# Reading the interface between a minibinder and a CGNR zinc finger protein

The binder covers a patch of loop and helix on the zinc finger CGNR domain-containing protein from Actinomycetes. This surface mixes exposed backbone groups, polar and charged side chains, and a few nonpolar spots.

Target sequence: MRFDSHVVDLLRVATNLVNTQTCRHAGGRPAESPTGAALRRELATVLVREGREPRVEERDAKVLARFARDARRVFEAAADEDFERAAAATNELLAWSRPAPRLDQHGSVWDLHFHGPTDRLGDGWAAGCAAALALAIGSERAGRLGVCSAPECDRVYVDLSKNGSRSFCSVTCQNRVKNTRHRLVRAPGR

Starting binder, a helical chain of 66 residues: SKEEDIFDLEEALLIIEFNGQADEEDVAIVEKMARETFPPDDPDDARRLEEILRRLNEIVERIRRR

Backbone model:
């Protein structure tokens, strides 16, 4: 079973929110989360739609920081194949973000969207992303949520491949592992 | 081995095709992997390389339209 394109987009945003704010290491280096105005600028980039960056206020940033911390637990639990823990963490996200499903019309097509408890940017994205994580965890594809296998990287990812073969957050991290293995292949006694 | 290289290349292709964060540096890495995996001196390898380069060019065009 494949995810709907709207759900895929929400999973990408959820992944980016987690990776912007919760990594201790990324791409082989220590990582620090941005704060204050720098954080709001980064979030505007993550939430861009059709080339337009939204205005991100401090209350939005607080909601999205809470989302990112709680959502990391979902990815980590799924990566450990602990789906009971993944479901519990997802239910906590659903409880506070309160997604409300609604059909919205775009031309002649009706699409399912997940609205937040208010019209605020942070509430909407937290609700939509929590709903998408719930759909992923409640599916046969729950094991597709992962944490990068490369050293010095704890970025999360969603594996949208047919066979579930993804192990890295990025080509750069895959390349780091391949290049290290290549250099060491002929060393005696390792 | 060539089998390991093919496996790594297929994973890299999956990553950049489904990762909205991919940039032109990522594409360059995958192109290099593809050329090393399928050197064009064998006709079957040349055909597989051409298909992969076509897919990568589509991704580059998408990146440049952002």
């Amino acid at each position: 079973m494949r995810f709907d394109s709207h759900v895929v987009d929400l999973l990408r945003v959820a992944t980016n929110l987690v990776n912007t704010q919760t990594c201790r290491h990324a791409g082989g280096r220590p990582a620090e989360s941005p704060t204050g105005a720098a954080l709001r600028r980064e979030l505007a980039t993550v939430l861009v739609r059709e080339g337009r960056e939204p205005r991100v206020e401090e209350r939005d940033a607080k909601v999205l920081a809470r989302f990112a911390r709680d959502a990391r637990r979902v990815f980590e639990a799924a990566a450990d194949e602990d789906f009971e823990r993944a479901a519990a963490a997802t239910n906590e996200l659903l409880a506070w973000s309160r997604p409300a499903p609604r059909l919205d019309q775009h031309g002649s097509v009706w699409d399912l969207h997940f609205h937040g408890p208010t019209d605020r940017l942070g509430d909407g994205w937290a609700a939509g992303c929590a709903a998408a994580l719930a759909l992923a965890i409640g599916s046969e594809r729950a094991g597709r949520l992962g944490v990068c296998s490369a050293p010095e990287c704890d970025r999360v990812y969603v594996d949208l491949s047919k066979n579930g073969s993804r192990s890295f957050c990025s080509v750069t991290c895959q390349n780091r592992v391949k290049n290290t293995r290549h250099r060491l292949v002929r060393a005696p006694g390792r | 081995s060539k089998e390991e290289d093919i496996f790594d290349l297929e994973e890299a292709l999956l990553i950049i095709e489904f990762n909205g964060q991919a940039d032109e540096e990522d594409v360059a890495i995958v192109e290099k992997m593809a050329r090393e995996t399928f050197p064009p001196d064998d006709p079957d390898d040349a055909r597989r390389l051409e298909e992969i380069l076509r897919r990568l060019n589509e991704i580059v065009e998408r990146i440049r339209r952002r």

All structures and binding effects here are computed, not measured. Each candidate is compared with the parent, the best design so far, and its replacements carry forward only if it ranks higher.

## Candidate 1

What follows from changing aspartate 8 to glutamine and glutamate 11 to arginine in the binder's first helix?

Prediction: The candidate ranks lower and has no reliable pose. In the parent, both positions hydrogen-bond to target Gln174, and Glu11 also bonds to the backbone of target Ser167 while lying against Arg166 and Phe168. Reversing the charge beside that arginine may be costly, though neither replacement is tested alone.

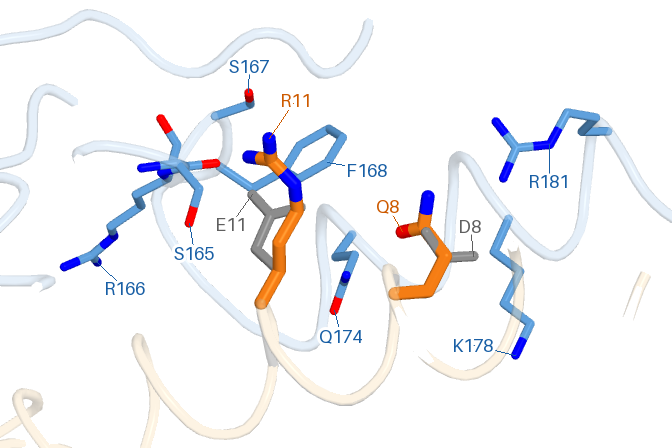
Aspartate 8 to glutamine and glutamate 11 to arginine are overlaid on the parent's pose, with old side chains gray, new ones orange, and target residues including Arg166 and Gln174 blue. In every panel, a dashed line is a polar contact in that particular model; the text counts only contacts that most of the models share.

## Candidate 2

How does the binder fare with asparagine 19 to tryptophan and methionine 33 to glutamate?

Prediction: It scores below the parent, and its placement becomes uncertain. Binder Asn19 originally grazes target Arg166 and Cys169, while binder Met33 grazes target Gln174 and Lys178. Tryptophan may be too bulky at the end of the first helix, but the two effects cannot be separated here.

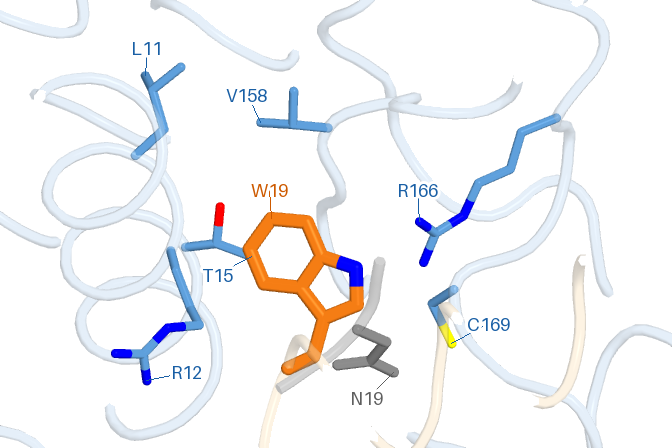
Asparagine 19 to tryptophan is shown near target Arg12, Arg166 and Cys169.

## Candidate 3

What comes of aspartate 8 to glutamate together with phenylalanine 18 to serine?

Prediction: A large predicted gain makes this the new parent. Binder Glu8 keeps the backbone hydrogen bond to target Gln174 and, being one carbon longer, reaches Lys178 for a salt bridge. Binder Ser18 preserves the contacts with target Arg12 and Leu160, and the backbone of binder Glu17 gains a bond to that arginine. Either replacement could contribute.

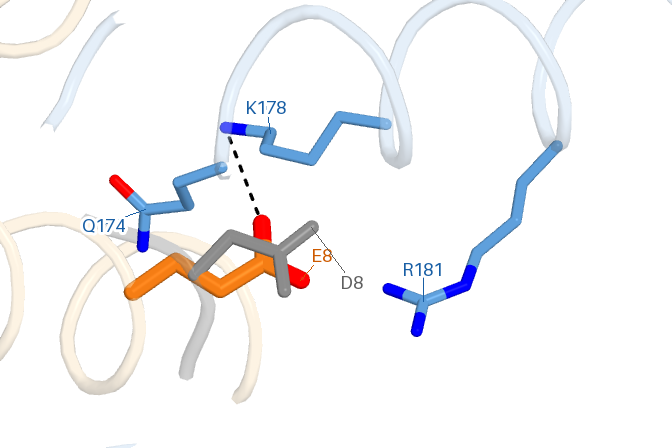
Aspartate 8 to glutamate appears with target Gln174, Lys178 and Arg181.

## Candidate 4

Does changing isoleucine 16 to valine matter?

Prediction: Yes, the candidate ranks far lower. Binder Ile16 rests against target Val171, and with one carbon removed, no dependable pose emerges. This nonpolar contact probably needs isoleucine's full reach.

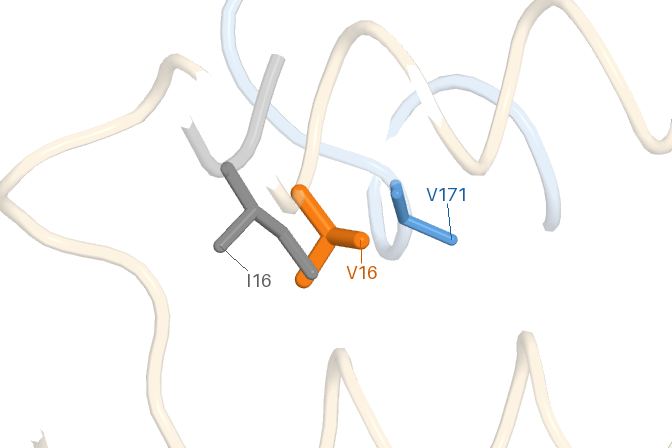
Isoleucine 16 to valine is drawn beside target Val171.

## Candidate 5

Where do alanine 12 to isoleucine and isoleucine 15 to glutamine leave the design?

Prediction: It scores far below the parent and cannot be placed reliably. Both original residues touch target Val171, and binder Ile15 also meets target Arg166 and Ser170. Added bulk at one position and polarity at the other could each spoil this close fit.

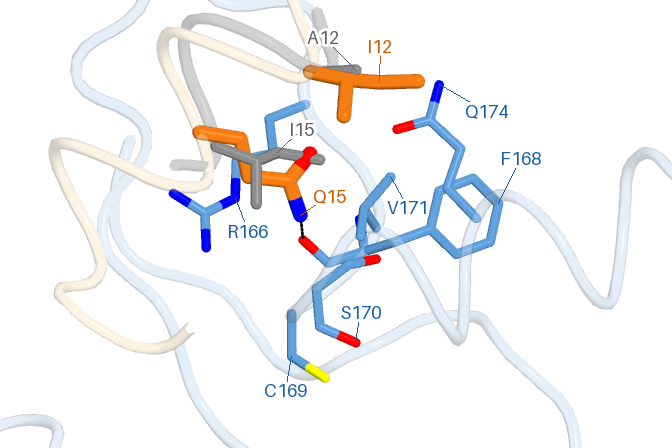
Alanine 12 to isoleucine and isoleucine 15 to glutamine appear with target Arg166, Ser170 and Val171.

## Candidate 6

What is the effect of glutamate 8 to phenylalanine with leucine 14 to aspartate?

Prediction: The pair ranks higher and carries forward. Binder Phe8 gives up the salt bridge to target Lys178 but lies against Gln174, keeping its backbone bond there. Binder Asp14 touches target Ser161 as leucine did, and may suit that polar neighbor better. Elsewhere, binder Ala12 and Asp26 lose contacts, so the interface explains the gain only partly.

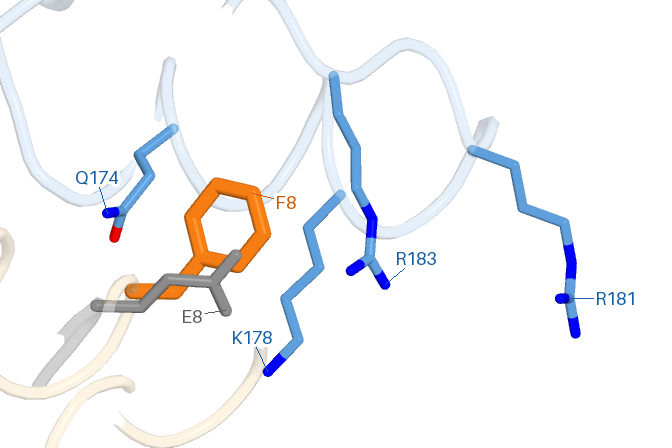
Glutamate 8 to phenylalanine is shown with target Gln174 and Lys178.

## Candidate 7

How do glutamate 4 to aspartate and isoleucine 15 to tyrosine affect the ranking?

Prediction: They bring a large predicted loss. Binder position 4 has no lasting target contact either way. Tyr15 adds a bond to the backbone of target Cys169, but binder Glu11 loses target Arg166 and Ser167, and binder Ile16 loses target Val171. The ring seems to displace its neighbors.

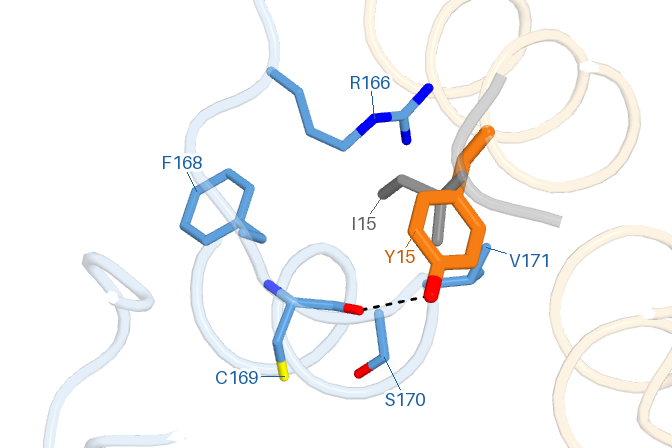
Isoleucine 15 to tyrosine is drawn among target Arg166, Cys169 and Val171.

## Candidate 8

What about glutamine 21 to arginine and glutamate 25 to leucine?

Prediction: The ranking is essentially unchanged, and the parent stays. Binder position 21, in a loop, loses a faint contact with target Asn16, while position 25, in the second helix, gains one with target Thr172. Both appear peripheral.

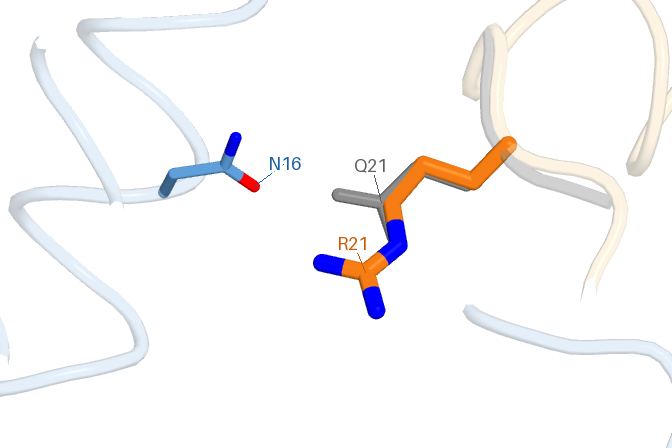
Glutamine 21 to arginine appears near target Asn16.

## Candidate 9

What happens with glutamate 17 to glutamine and glutamate 25 to glutamine?

Prediction: The candidate ranks far lower. Binder position 17 loses its backbone bond to target Arg12, while position 25 remains without steady contact. Binder Ser18 switches its bond from target Leu160 to Arg166, and binder Asn19 loses its bonds to target Arg166 and Cys169. Removing negative charge may unsettle this helix end near the target's arginines.

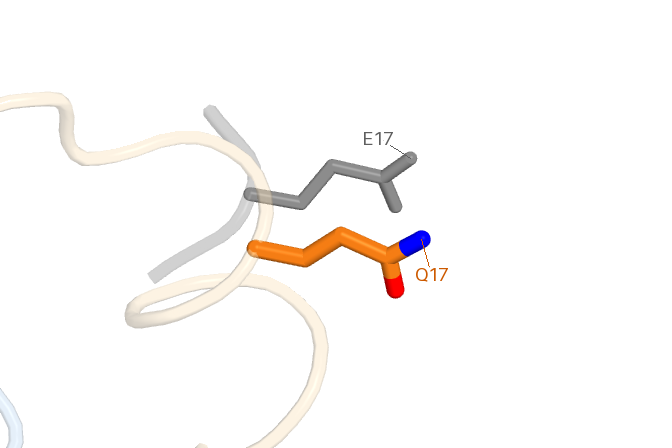
Glutamate 17 to glutamine is shown with no target residue close enough to draw.

## Candidate 10

How does isoleucine 15 to phenylalanine fare alongside isoleucine 63 to serine?

Prediction: The predicted loss is large. Binder Phe15 keeps isoleucine's partners and adds target Cys169, but binder Glu11 loses its bonds to target Ser167 and Gln174, again suggesting crowding. Position 63, in the third helix, has no steady target contact, though serine could weaken the binder's own fold.

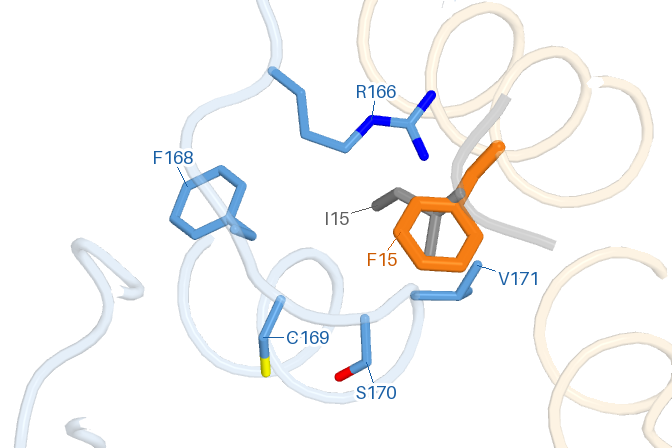
Isoleucine 15 to phenylalanine appears among target Arg166, Cys169 and Val171.

## Candidate 11

What does asparagine 19 to tyrosine do alone?

Prediction: It scores far below the parent. Binder Asn19 hydrogen-bonds to target Arg166 and the Cys169 backbone. Tyrosine instead reaches the backbone of target Val156 and leans on Tyr157 and Arg166, while binder Ser18 loses its bond to target Leu160. The new contacts apparently cannot replace the small amide's network.

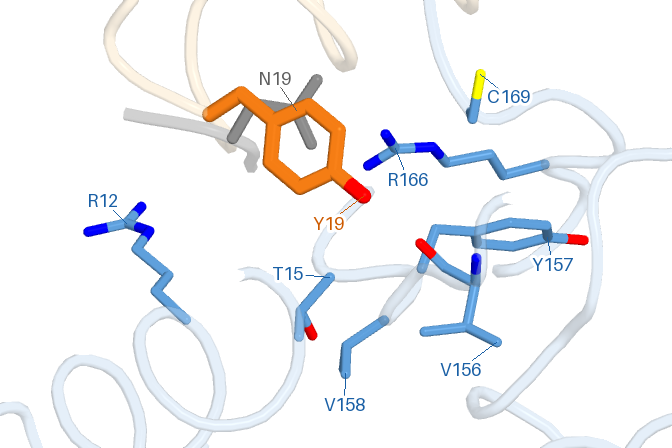
Asparagine 19 to tyrosine is drawn with target Val156, Tyr157, Arg166 and Cys169.

## Candidate 12

Where does a design with phenylalanine 7 to methionine and isoleucine 29 to proline rank?

Prediction: It ranks lower. Binder position 7 loses a glancing contact with target Ser165. Binder Ile29 sits against target Val171 and Asn175, which proline only brushes, and binder Asp26 also loses its packing against Val171. Lacking a backbone amide hydrogen, proline may distort the second helix.

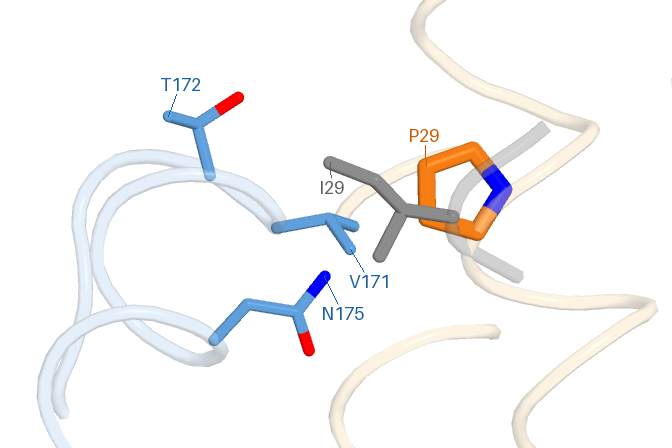
Isoleucine 29 to proline is shown beside target Val171, Thr172 and Asn175.

## Candidate 13

What results from aspartate 5 to glutamate and alanine 12 to isoleucine?

Prediction: A large predicted loss results. Binder position 5 loses its slight touch on target Lys178. Binder Ile12 presses against target Val171 and Gln174, which alanine only skims, but binder Ile15 loses Val171. The larger side chain may prop the helix away from the target.

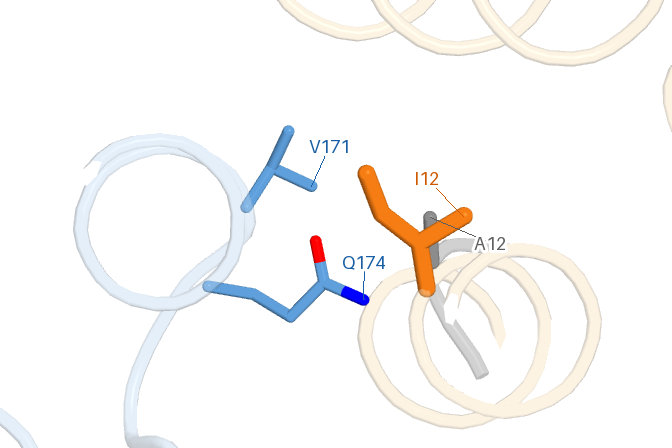
Alanine 12 to isoleucine appears with target Val171 and Gln174.

## Candidate 14

How does asparagine 19 to phenylalanine compare with the parent?

Prediction: It ranks far lower. The ring touches target Thr15 and Arg166 but cannot make asparagine's side-chain hydrogen bonds, and binder Glu17 and Ser18 lose their backbone bonds to target Arg12. As with tyrosine, an aromatic group seems poorly matched to this polar site.

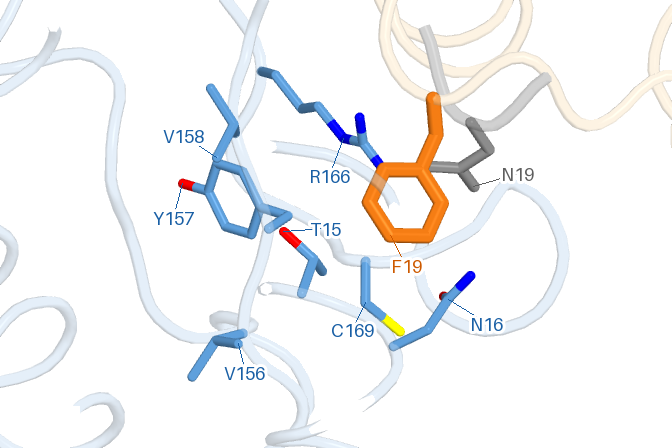
Asparagine 19 to phenylalanine is drawn near target Thr15, Arg166 and Cys169.

## Candidate 15

What is the outcome of phenylalanine 7 to glutamate?

Prediction: The candidate scores above the parent and replaces it. Binder Phe7 only grazes target Ser165, and glutamate has no steady partner, so the benefit looks indirect. Binder Asp5 gains a salt bridge to target Lys178, binder Ala12 settles against target Val171, and binder Asp26 bonds to that valine's backbone.

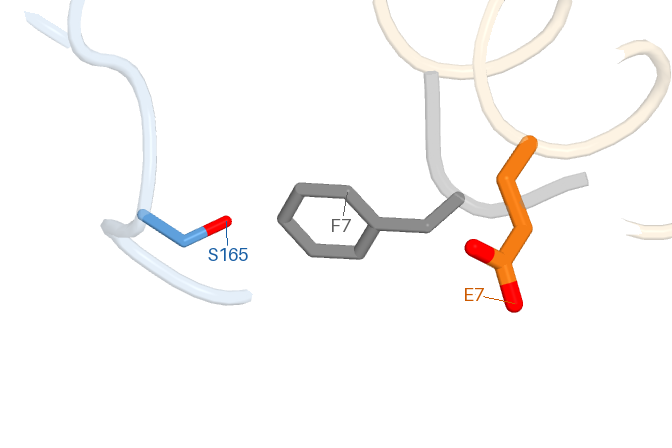
Phenylalanine 7 to glutamate is shown near target Ser165.

## Candidate 16

How does the design respond to glutamate 25 to aspartate and methionine 33 to glutamate?

Prediction: There is a predicted gain, and both replacements are kept. Binder position 25 brushes target Thr172 either way, while Glu33 turns methionine's contact with target Lys178 into a salt bridge. That charge pairing is a plausible cause, though not isolated. It also suggests that tryptophan is the likelier problem in candidate 2.

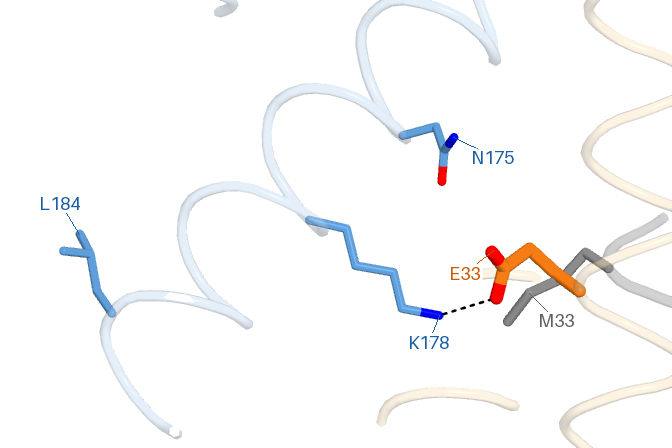
Methionine 33 to glutamate appears with target Asn175, Lys178 and Leu184.

## Candidate 17

What follows from isoleucine 15 to methionine and asparagine 19 to glutamate?

Prediction: The pair scores far below the parent. Binder Met15 keeps the same partners, and Glu19 trades asparagine's bonds for a salt bridge with target Arg166 and a backbone bond to target Arg12. However, binder Glu11 loses its bond to target Ser167, and binder Glu17 its bond to target Arg12. Shape may matter more here than an added charge pair.

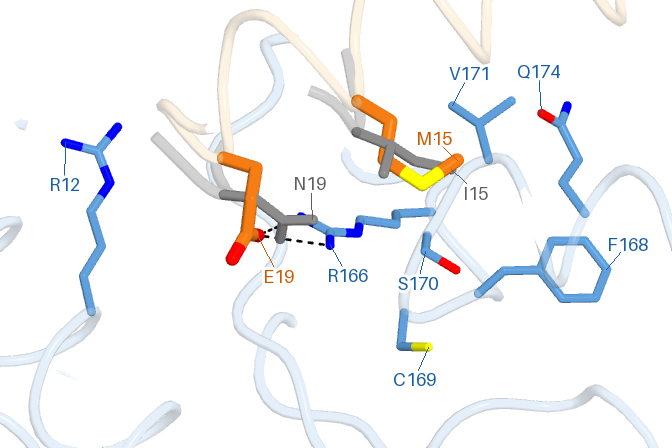
Isoleucine 15 to methionine and asparagine 19 to glutamate are drawn with target Arg12, Arg166 and Val171.

## Candidate 18

What do aspartate 14 to tyrosine and isoleucine 15 to tyrosine do together?

Prediction: The candidate ranks lower. Where binder Asp14 touches only target Ser161, tyrosine bonds to target Asp159 and the backbones of Leu160 and Ser161. Binder Tyr15 adds target Phe168. Yet binder Glu11 loses its bond to target Ser167 and binder Ser18 loses target Leu160, which may outweigh the additions.

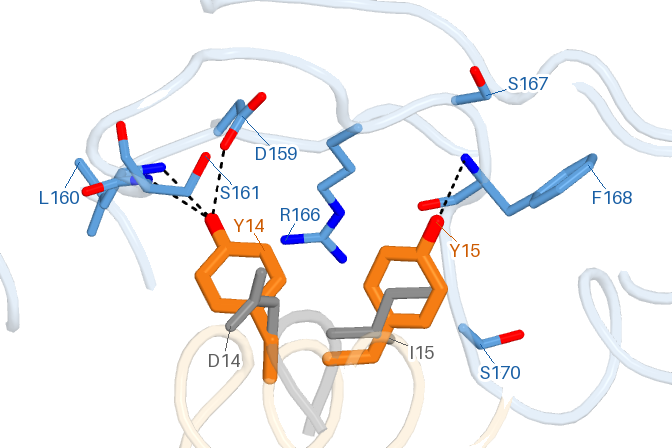
Aspartate 14 to tyrosine and isoleucine 15 to tyrosine appear with target Asp159, Leu160, Ser161 and Phe168.

## What this target wants from a binder

Candidate 16 is the best design overall and ranks far higher than the start. It carries Glu7, Phe8, Asp14, Ser18, Asp25 and Glu33.

Final sequence: SKEEDIEFLEEALDIIESNGQADEDDVAIVEKEARETFPPDDPDDARRLEEILRRLNEIVERIRRR

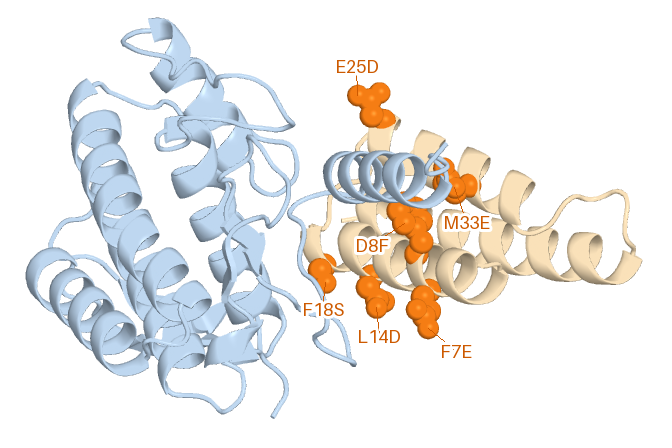
The final complex shows the target in pale blue and the binder in pale orange, with side chains that differ from the start as orange spheres.

The predictions favor a snug nonpolar cluster around target Val171, made of binder Ala12, Ile15, Ile16, Ile29 and Val30. They prefer a small residue at 12 and isoleucine at 15 and 16. Every candidate altering Ile15 ranks lower, although each carries a second replacement.

Around that cluster, they favor polar side chains that reach the target's backbone: binder Glu11 to target Ser167, Ser18 to Leu160 and Ser161, Asn19 to Cys169, and Asp26 to Val171 and Thr172. The backbones of binder Glu17 and Ser18 hold target Arg12. At the edges, acidic binder Asp5 and Glu33 pair with target Lys178, binder Phe8 lies along target Gln174, Asn175 and Lys178, and binder Arg66 pairs with target Asp9, though near the like-charged target Arg12.

The clearest predicted losses come from shortening binder Ile16 or placing an aromatic ring at 19. Paired replacements also argue against bulk at 12, rings at 15, arginine at 11, neutralizing Glu17 and proline at 29. Overall, the predictions favor preserving the first helix's hydrogen bonds over adding contacts that displace them.